Designing a minibinder against a family IA HAD hydrolase

A tryptophan in a loop, just past the end of a short strand, is the landmark of the site considered here. Helices on either side add a mixture of nonpolar, polar and acidic side chains. The target is a family IA HAD hydrolase from the fungal group leotiomyceta, and the sequence shown may be one domain of the full protein. The binder has 67 residues. All structures and binding outcomes described here come from a predictive model, and none has been measured.

Target sequence: MPLKFIFFDCDNTLALSEDLAFYGCADLVNQILSAKNVPERFTSETLIANFIGHTFRSIIVSLQQQHGFSLTPEELRAYIKMEEERVIAQFTEQGRPTDGSLQVFEKLYAVGGYQLAVVSSSAIDRIRASLAKTGHDKYLSSRSVYSAASSLPYPTPKPNPAIYLYAMEDLKANPNECVAVEDSISGCRAAVQAGIPTIGYVGAYHTDMKRYEMVHQLVDAGCQAIMWDWGQFENCLQDMYPFETCHCGLI

Starting binder sequence: MKLKLLFIQGRYADGKVTVFDFASLSEEDKERVEKAIEEMEKAGDPNSSRALQLSPRRVRIFVRKVE

Backbone model:
């Protein structure tokens, strides 16, 4: 059965984006703390050190618990909107592709026979800003970007499989025609729960120690192959689809 | 060129994947991995991985160029 659809996560899979989101937001966290008379302050670096892997909402919930303050629902909504705007500006200015991912996109596009799609928990405007800055959007149909925050009736982030199920329904894709590439435990769980064979990418993590840790965690999440760098993408596909290499022309 | 082993990835008959530490391999399988890495070093192959038969299963070794 031929592979036809390749689903890519965006953040830390195609675009180096997690640290940039934090760089956009430390001042905003400090504004909240100041408004609530909490003396603690963060730099971008200390915010990353304390909260890597957290969403902005999760950071705020944690700080509310730690310091005994609360935001009204209206305050929280306003700060989340401000965070979204700052993160988009950061990606527009400083976004970069993960090493090798653009070359893989170029090659897949040139070979033909594959439909490439992006499937992300991030808001659609953030995804599009990242892909435009990195250049991946040149190899995508304008309609092949799916956001768990923006494309569903209600925001339903990974590890819920909903956004992958939605993307397959929209593309009329069967799970056995699909492969996904993910960097996170939650993303791998979402794709695997949707029935999609999944490659775990660990190359964007900052240290080899963290990469080794994530190798084990992504296998435990159900990934069928692990990829350390994008140069290994074809080998991962060959291992997952040993009977299809002669038709795909994939390197 | 010189290569560093990163990890070893194996598949069971049912297609499930697992990761092996080099240190946990039998002495015979360690020799097979070392020989494969040596062959990759001599070939100068830009490919950063290689499929390899170990006992009891086929694996892929992943490597990185040493600076």

The landmark is target Trp228, and the strand before it runs from Ala225 to Ile226 and Met227. In the starting model, the binder's first strand meets this region through Leu6, Phe7, Gln9 and Arg11. Its second strand brings Val17 and Val19 to the helix bearing target Val215, His216 and Val219. Binder Ser48 and Ser49 hydrogen-bond to target Gln232 and Asn235, respectively, while Arg60 and Arg64 on the fourth strand pair with target Asp239 and Asp208.

Each variant carries one replacement in the binder and is compared with the reference, meaning the best design so far. The starting design is the first reference.

1. Arg64→Lys leaves predicted binding essentially unchanged. The arginine, on the binder's fourth strand, forms a salt bridge with target Asp208 while lying close to the like charge of target Arg211. Lysine keeps the bridge and no longer comes so near Arg211. Either long, positive side chain appears to serve, and the reference stays as it is.

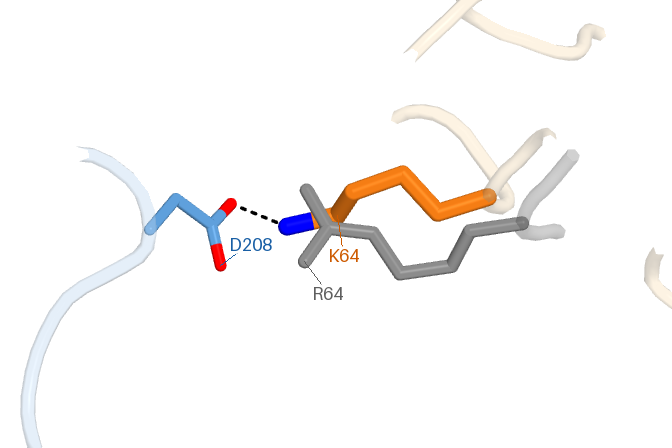
Arg64→Lys beside target Asp208, with the old side chain in gray, the new one in orange and the target in blue. Here and below, any dashes link polar atoms that lie close in one sampled model; the description keeps to bonds found in a majority of the models.

2. Arg11→Lys ranks worse. From the first strand, arginine hydrogen-bonds to the backbone of target Gln224 and rests against Asp239 and Met240. Lysine makes only a hydrogen bond to the backbone of Asp239. The charge is the same, so the loss in this setting may reflect the broader reach of arginine's flat guanidinium group. Arg11 is kept.

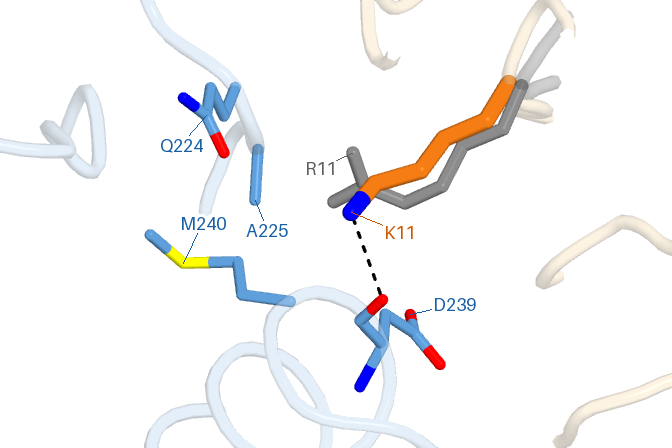
Arg11→Lys with target Gln224, Ala225, Asp239 and Met240.

3. For Arg60→Lys, the predicted effect is negative. Both side chains form a salt bridge from the fourth strand to target Asp239, but only arginine also lies against Asn235 and Asp239. Elsewhere, binder Val19 gains contact with target Val219, while the hydrogen bonds from binder Leu6 to Tyr212 and from binder Ser49 to Asn235 disappear. Preserving the charge pair seems insufficient when the fit around it changes, and Arg60 stays.

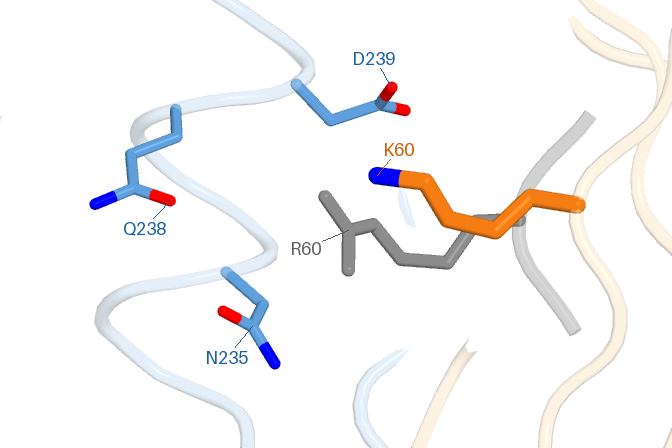
Arg60→Lys with target Asn235, Gln238 and Asp239.

4. Arg11→Glu reduces predicted binding. The hydrogen bond to the backbone of target Gln224 and the contact with Met240 are gone, and the glutamate only grazes Asp239. A carboxylate cannot donate a hydrogen bond as arginine does, and it is a poor neighbor for an aspartate. Either could contribute to the result. The replacement is dropped.

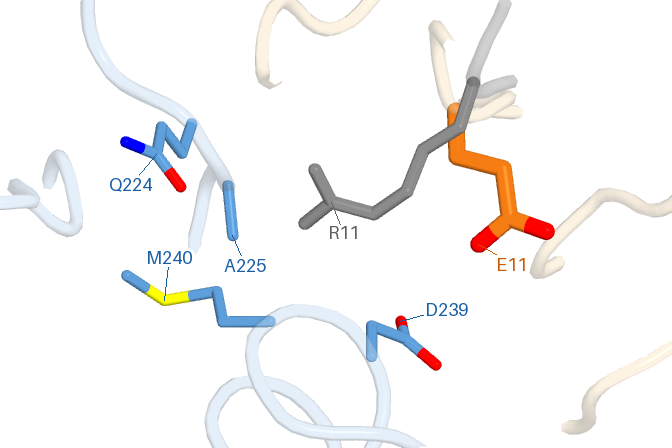
Arg11→Glu with target Gln224, Ala225, Asp239 and Met240.

5. The Leu6→Trp variant is much less likely to bind, by the model. In the reference, this first-strand leucine lies against target Trp228, and its backbone hydrogen-bonds to Tyr212. The variant cannot be placed reliably on the target, so there are no new contacts to interpret. A rigid double ring may simply not fit the space that leucine occupies. Leu6 remains.

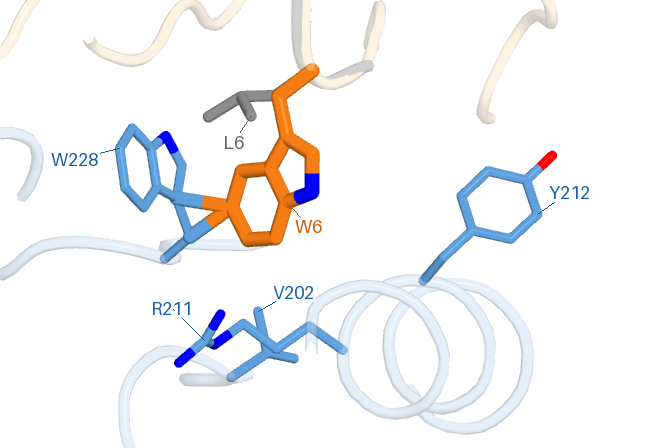
Leu6→Trp with target Val202, Arg211, Tyr212 and Trp228.

6. Val19→Gln ranks far worse. Valine, on the second strand, sits against Val215 and His216 of a target helix. With glutamine, the model finds no dependable arrangement of the two proteins. A longer, polar side chain is plausibly a poor substitute for a compact nonpolar one at this contact, and the reference keeps its valine.

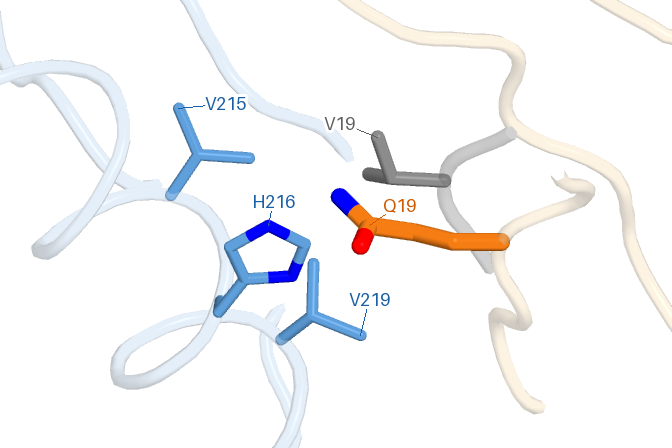
Val19→Gln with target Val215, His216 and Val219.

7. With Arg64→Phe, predicted binding is sharply reduced. An uncharged aromatic ring cannot make arginine's salt bridge to target Asp208, and the binder's position becomes uncertain. Since lysine is tolerated here, the loss of a flexible, positive side chain is a reasonable explanation, although the bulk of the ring may also matter. Arg64 is retained.

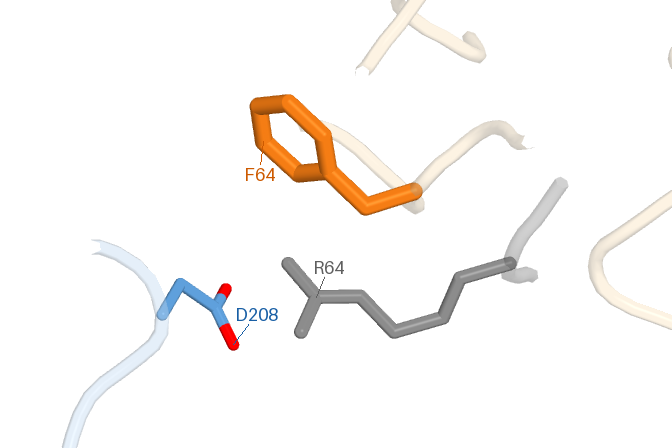
Arg64→Phe beside target Asp208.

8. Arg64→His has a negative predicted effect. Histidine makes only glancing contact with target Asp208, where arginine forms a salt bridge. It is shorter than arginine or lysine and mostly uncharged at neutral pH, which suggests that polarity alone does not satisfy this aspartate. The reference does not change.

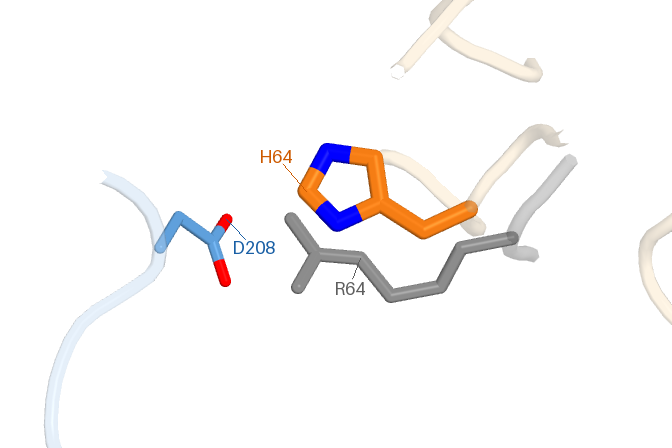
Arg64→His beside target Asp208.

9. Val19→Ala makes binding much less likely, by the model. Alanine lacks the two methyl branches that valine presents to target Val215 and His216, and no trustworthy complex emerges. Taken with the glutamine variant, this suggests that the position needs enough nonpolar bulk to meet the helix. Valine also favors strand structure more than either substitute, so the binder's own fold may be involved. Val19 stays.

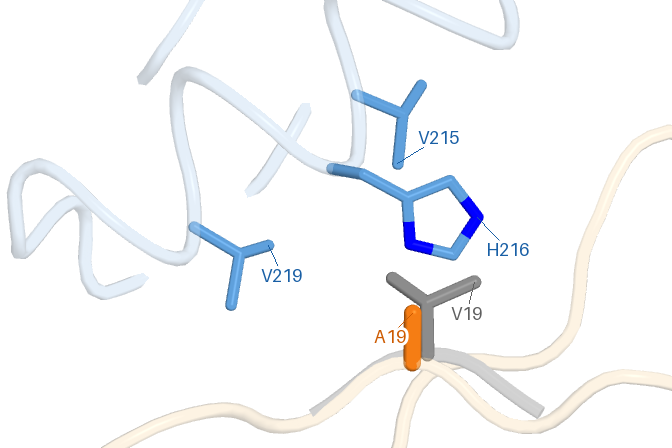
Val19→Ala with target Val215, His216 and Val219.

10. Gln9→Arg ranks far worse. The glutamine, on the first strand, touches target Ala225 and hydrogen-bonds to the backbone of Ile226. The arginine variant has no well-defined placement. Arginine can donate hydrogen bonds too, but its extra length and charge may be hard to accommodate so close to the target strand. Gln9 is kept.

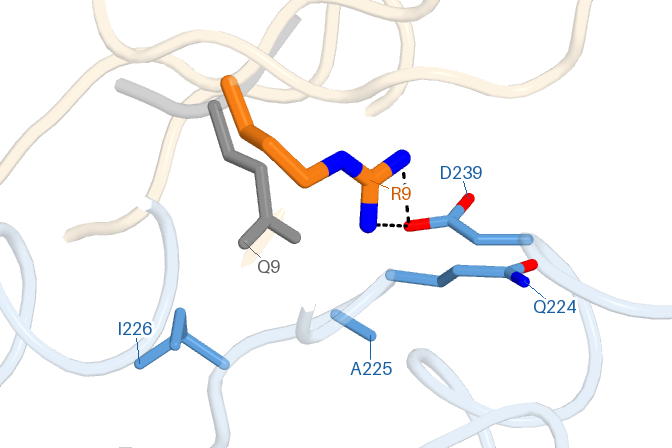
Gln9→Arg with target Gln224, Ala225, Ile226 and Asp239.

11. Phe7→Trp improves predicted binding. Phenylalanine reaches from the first strand to target Val215, Ile226 and Trp228. Tryptophan keeps these contacts and extends to Val202, Tyr212 and Met227, so the larger ring appears to fill this mainly hydrophobic patch more completely. Around it, binder Ser48 and Phe62 now touch target Trp228, and binder Leu6 meets Asp208 while losing its backbone hydrogen bond to Tyr212. The Trp7 variant becomes the reference.

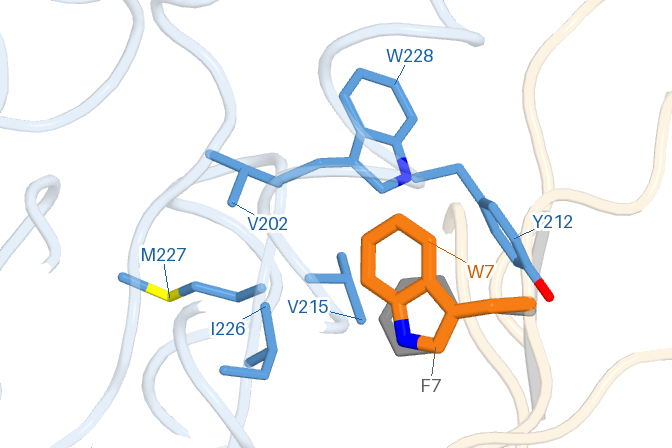
Phe7→Trp with target Val202, Tyr212, Val215, Ile226, Met227 and Trp228.

12. For Leu6→Ala, the predicted effect is strongly negative. In the new reference, leucine lies against target Asp208 and Trp228. Cutting it back to a methyl group leaves the model unsure where the binder sits. Both a much larger and a much smaller side chain fare badly here, which points to a need for intermediate size. Leu6 is retained.

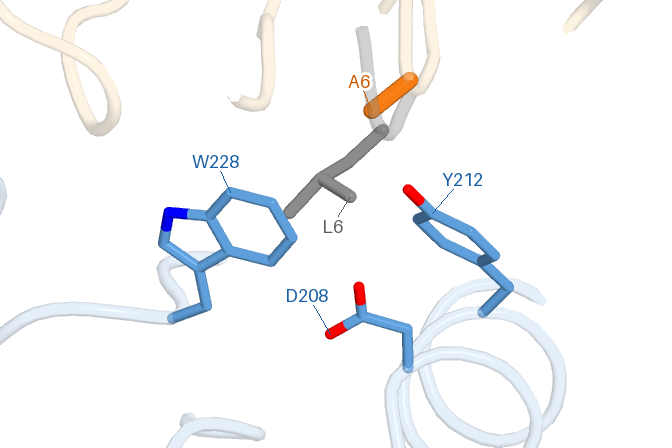
Leu6→Ala with target Asp208, Tyr212 and Trp228.

13. Ser48→Lys ranks better. The serine, in a binder loop, touches target Trp228 and hydrogen-bonds to Gln232. Lysine still touches Trp228, bonds to Gln232 through its backbone, and reaches target Asp229 to form a salt bridge. A long, positive side chain plausibly suits a spot where an aromatic ring adjoins an acidic residue. Lys48 joins Trp7 in the reference.

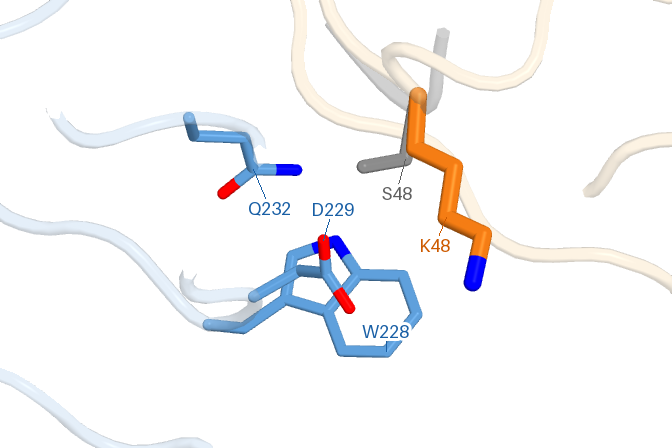
Ser48→Lys with target Trp228, Asp229 and Gln232.

14. Arg11→Lys, now made alongside Trp7 and Lys48, leaves predicted binding about the same. In this reference, arginine hydrogen-bonds to the backbones of target Gln224 and Asp239 and touches Met240. Lysine only brushes these residues, and a hydrogen bond from binder Asp21 to target Tyr212 is also lost. The contacts do not explain the even result. The same replacement ranks worse in variant 2, so the improved interface may depend less on this position. Arg11 stays.

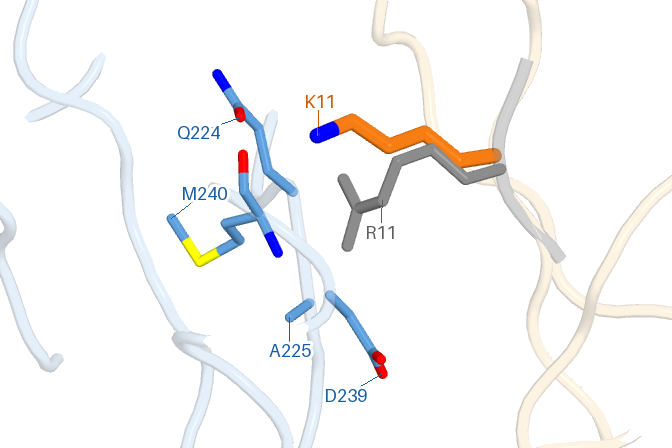
Arg11→Lys with target Gln224, Ala225, Asp239 and Met240.

15. Arg64→Glu greatly reduces predicted binding. Arginine now rests against target Asp208 and Trp228 and keeps its salt bridge to Asp208, with Arg211 still close by. Reversing the charge yields no credible complex. Glutamate might in principle pair with target Arg211, but the variants at this position together suggest that complementing Asp208 matters more. Arg64 remains.

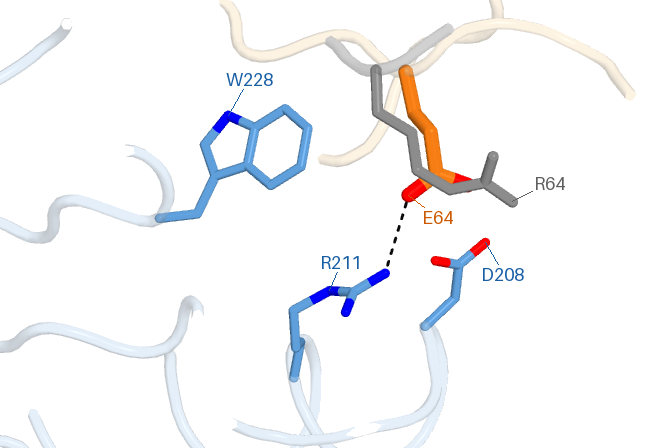
Arg64→Glu with target Asp208, Arg211 and Trp228.

16. Lys48→Arg ranks about level with the reference. Arginine preserves the contact with target Trp228 and the backbone hydrogen bond to Gln232, but it lacks lysine's salt bridge to Asp229. That particular bridge is therefore unlikely to be the whole reason for the gain in variant 13. Length and positive charge, which the two residues share, may be enough. Lys48 is kept.

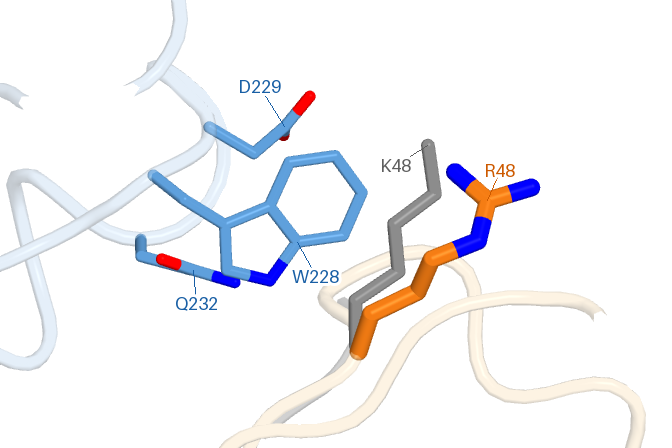
Lys48→Arg with target Trp228, Asp229 and Gln232.

17. The Val17→Ala variant is more likely to bind, by the model. In the reference, this second-strand valine touches only target Gln224. Alanine keeps that contact and gains a backbone-to-backbone hydrogen bond with target Cys223, while binder Gln9 comes to rest against Ile226. Removing a branch next to the main chain may let the strand settle more comfortably against the target loop. Ala17 is carried into the reference.

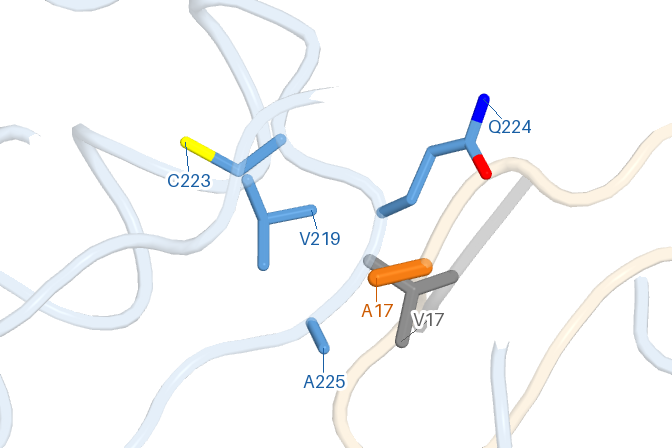
Val17→Ala with target Val219, Cys223, Gln224 and Ala225.

18. Ala17→Leu has a positive predicted effect. The backbone hydrogen bond to target Cys223 is lost, but leucine spreads across Val219, Cys223, Gln224, Ala225 and Ile226. Binder Lys48 lies against target Asp229 and recovers its salt bridge, which is absent from the Ala17 model. Binder Gln9 loses contact with Ala225, and binder Asn47 loses a backbone hydrogen bond to Gln232. Since alanine and leucine both improve on valine, small size alone cannot be the preference. Leucine branches one carbon farther out than valine, which may avoid crowding near the backbone while covering more nonpolar surface. This variant becomes the reference.

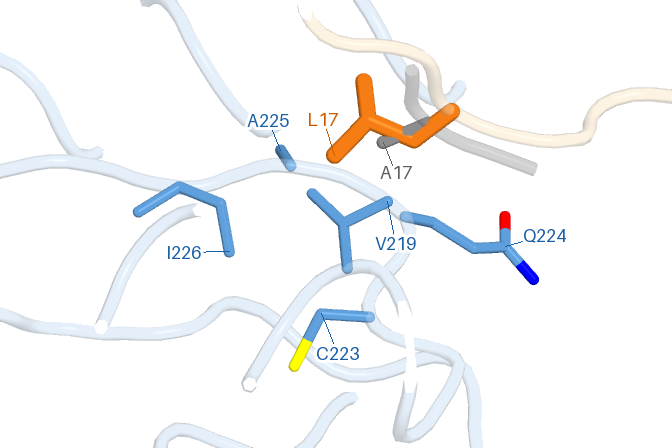
Ala17→Leu with target Val219, Cys223, Gln224, Ala225 and Ile226.

The best design overall carries Phe7→Trp, Val17→Leu and Ser48→Lys. It ranks far better than the starting design, and its interface is predicted with confidence.

Final binder sequence: MKLKLLWIQGRYADGKLTVFDFASLSEEDKERVEKAIEEMEKAGDPNKSRALQLSPRRVRIFVRKVE

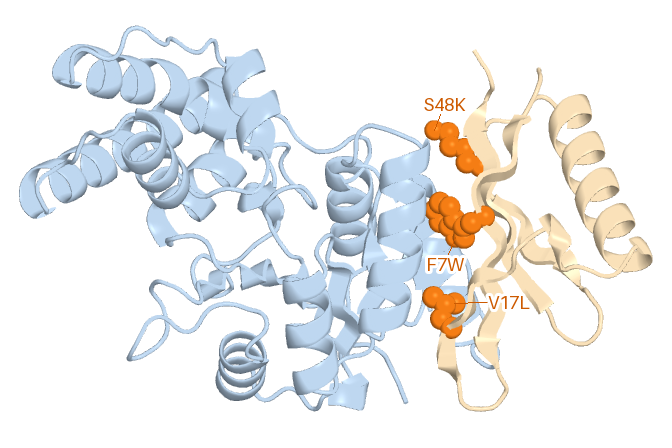
The whole final complex, with the target in pale blue, the binder in pale orange and the side chains that differ from the start as orange spheres.

For this target, the predictions favor a closely fitted nonpolar center. Binder position 7 does best with a large aromatic side chain, tryptophan, spanning the patch from target Val202 and Tyr212 to Trp228. Position 6 calls for a medium-sized residue such as leucine against Trp228, which binder Phe62 also touches. Of the residues tried at position 17, leucine is preferred, covering target Val219 and the stretch from Cys223 to Ile226. Position 19 favors valine against the helix at His216, and position 9 favors glutamine, bonded to the backbone of target Ile226.

Around this center, the predictions favor long, positive side chains near the target's aspartates. Arginine or lysine serves at binder position 64, facing Asp208, where binder Lys4 adds another salt bridge in the final model. Either also serves at position 48, beside target Trp228 and Asp229. Arginine is preferred at position 60, facing Asp239, and is the safer choice at position 11, near Gln224, although lysine matches it once Trp7 and Lys48 are present.

The changes to avoid, by the model, are enlarging Leu6 to tryptophan, trimming Leu6 or Val19 to alanine, and placing glutamine at 19 or arginine at 9. Glutamate at 11 is also disfavored, as is an acidic, aromatic or short, weakly basic side chain at 64.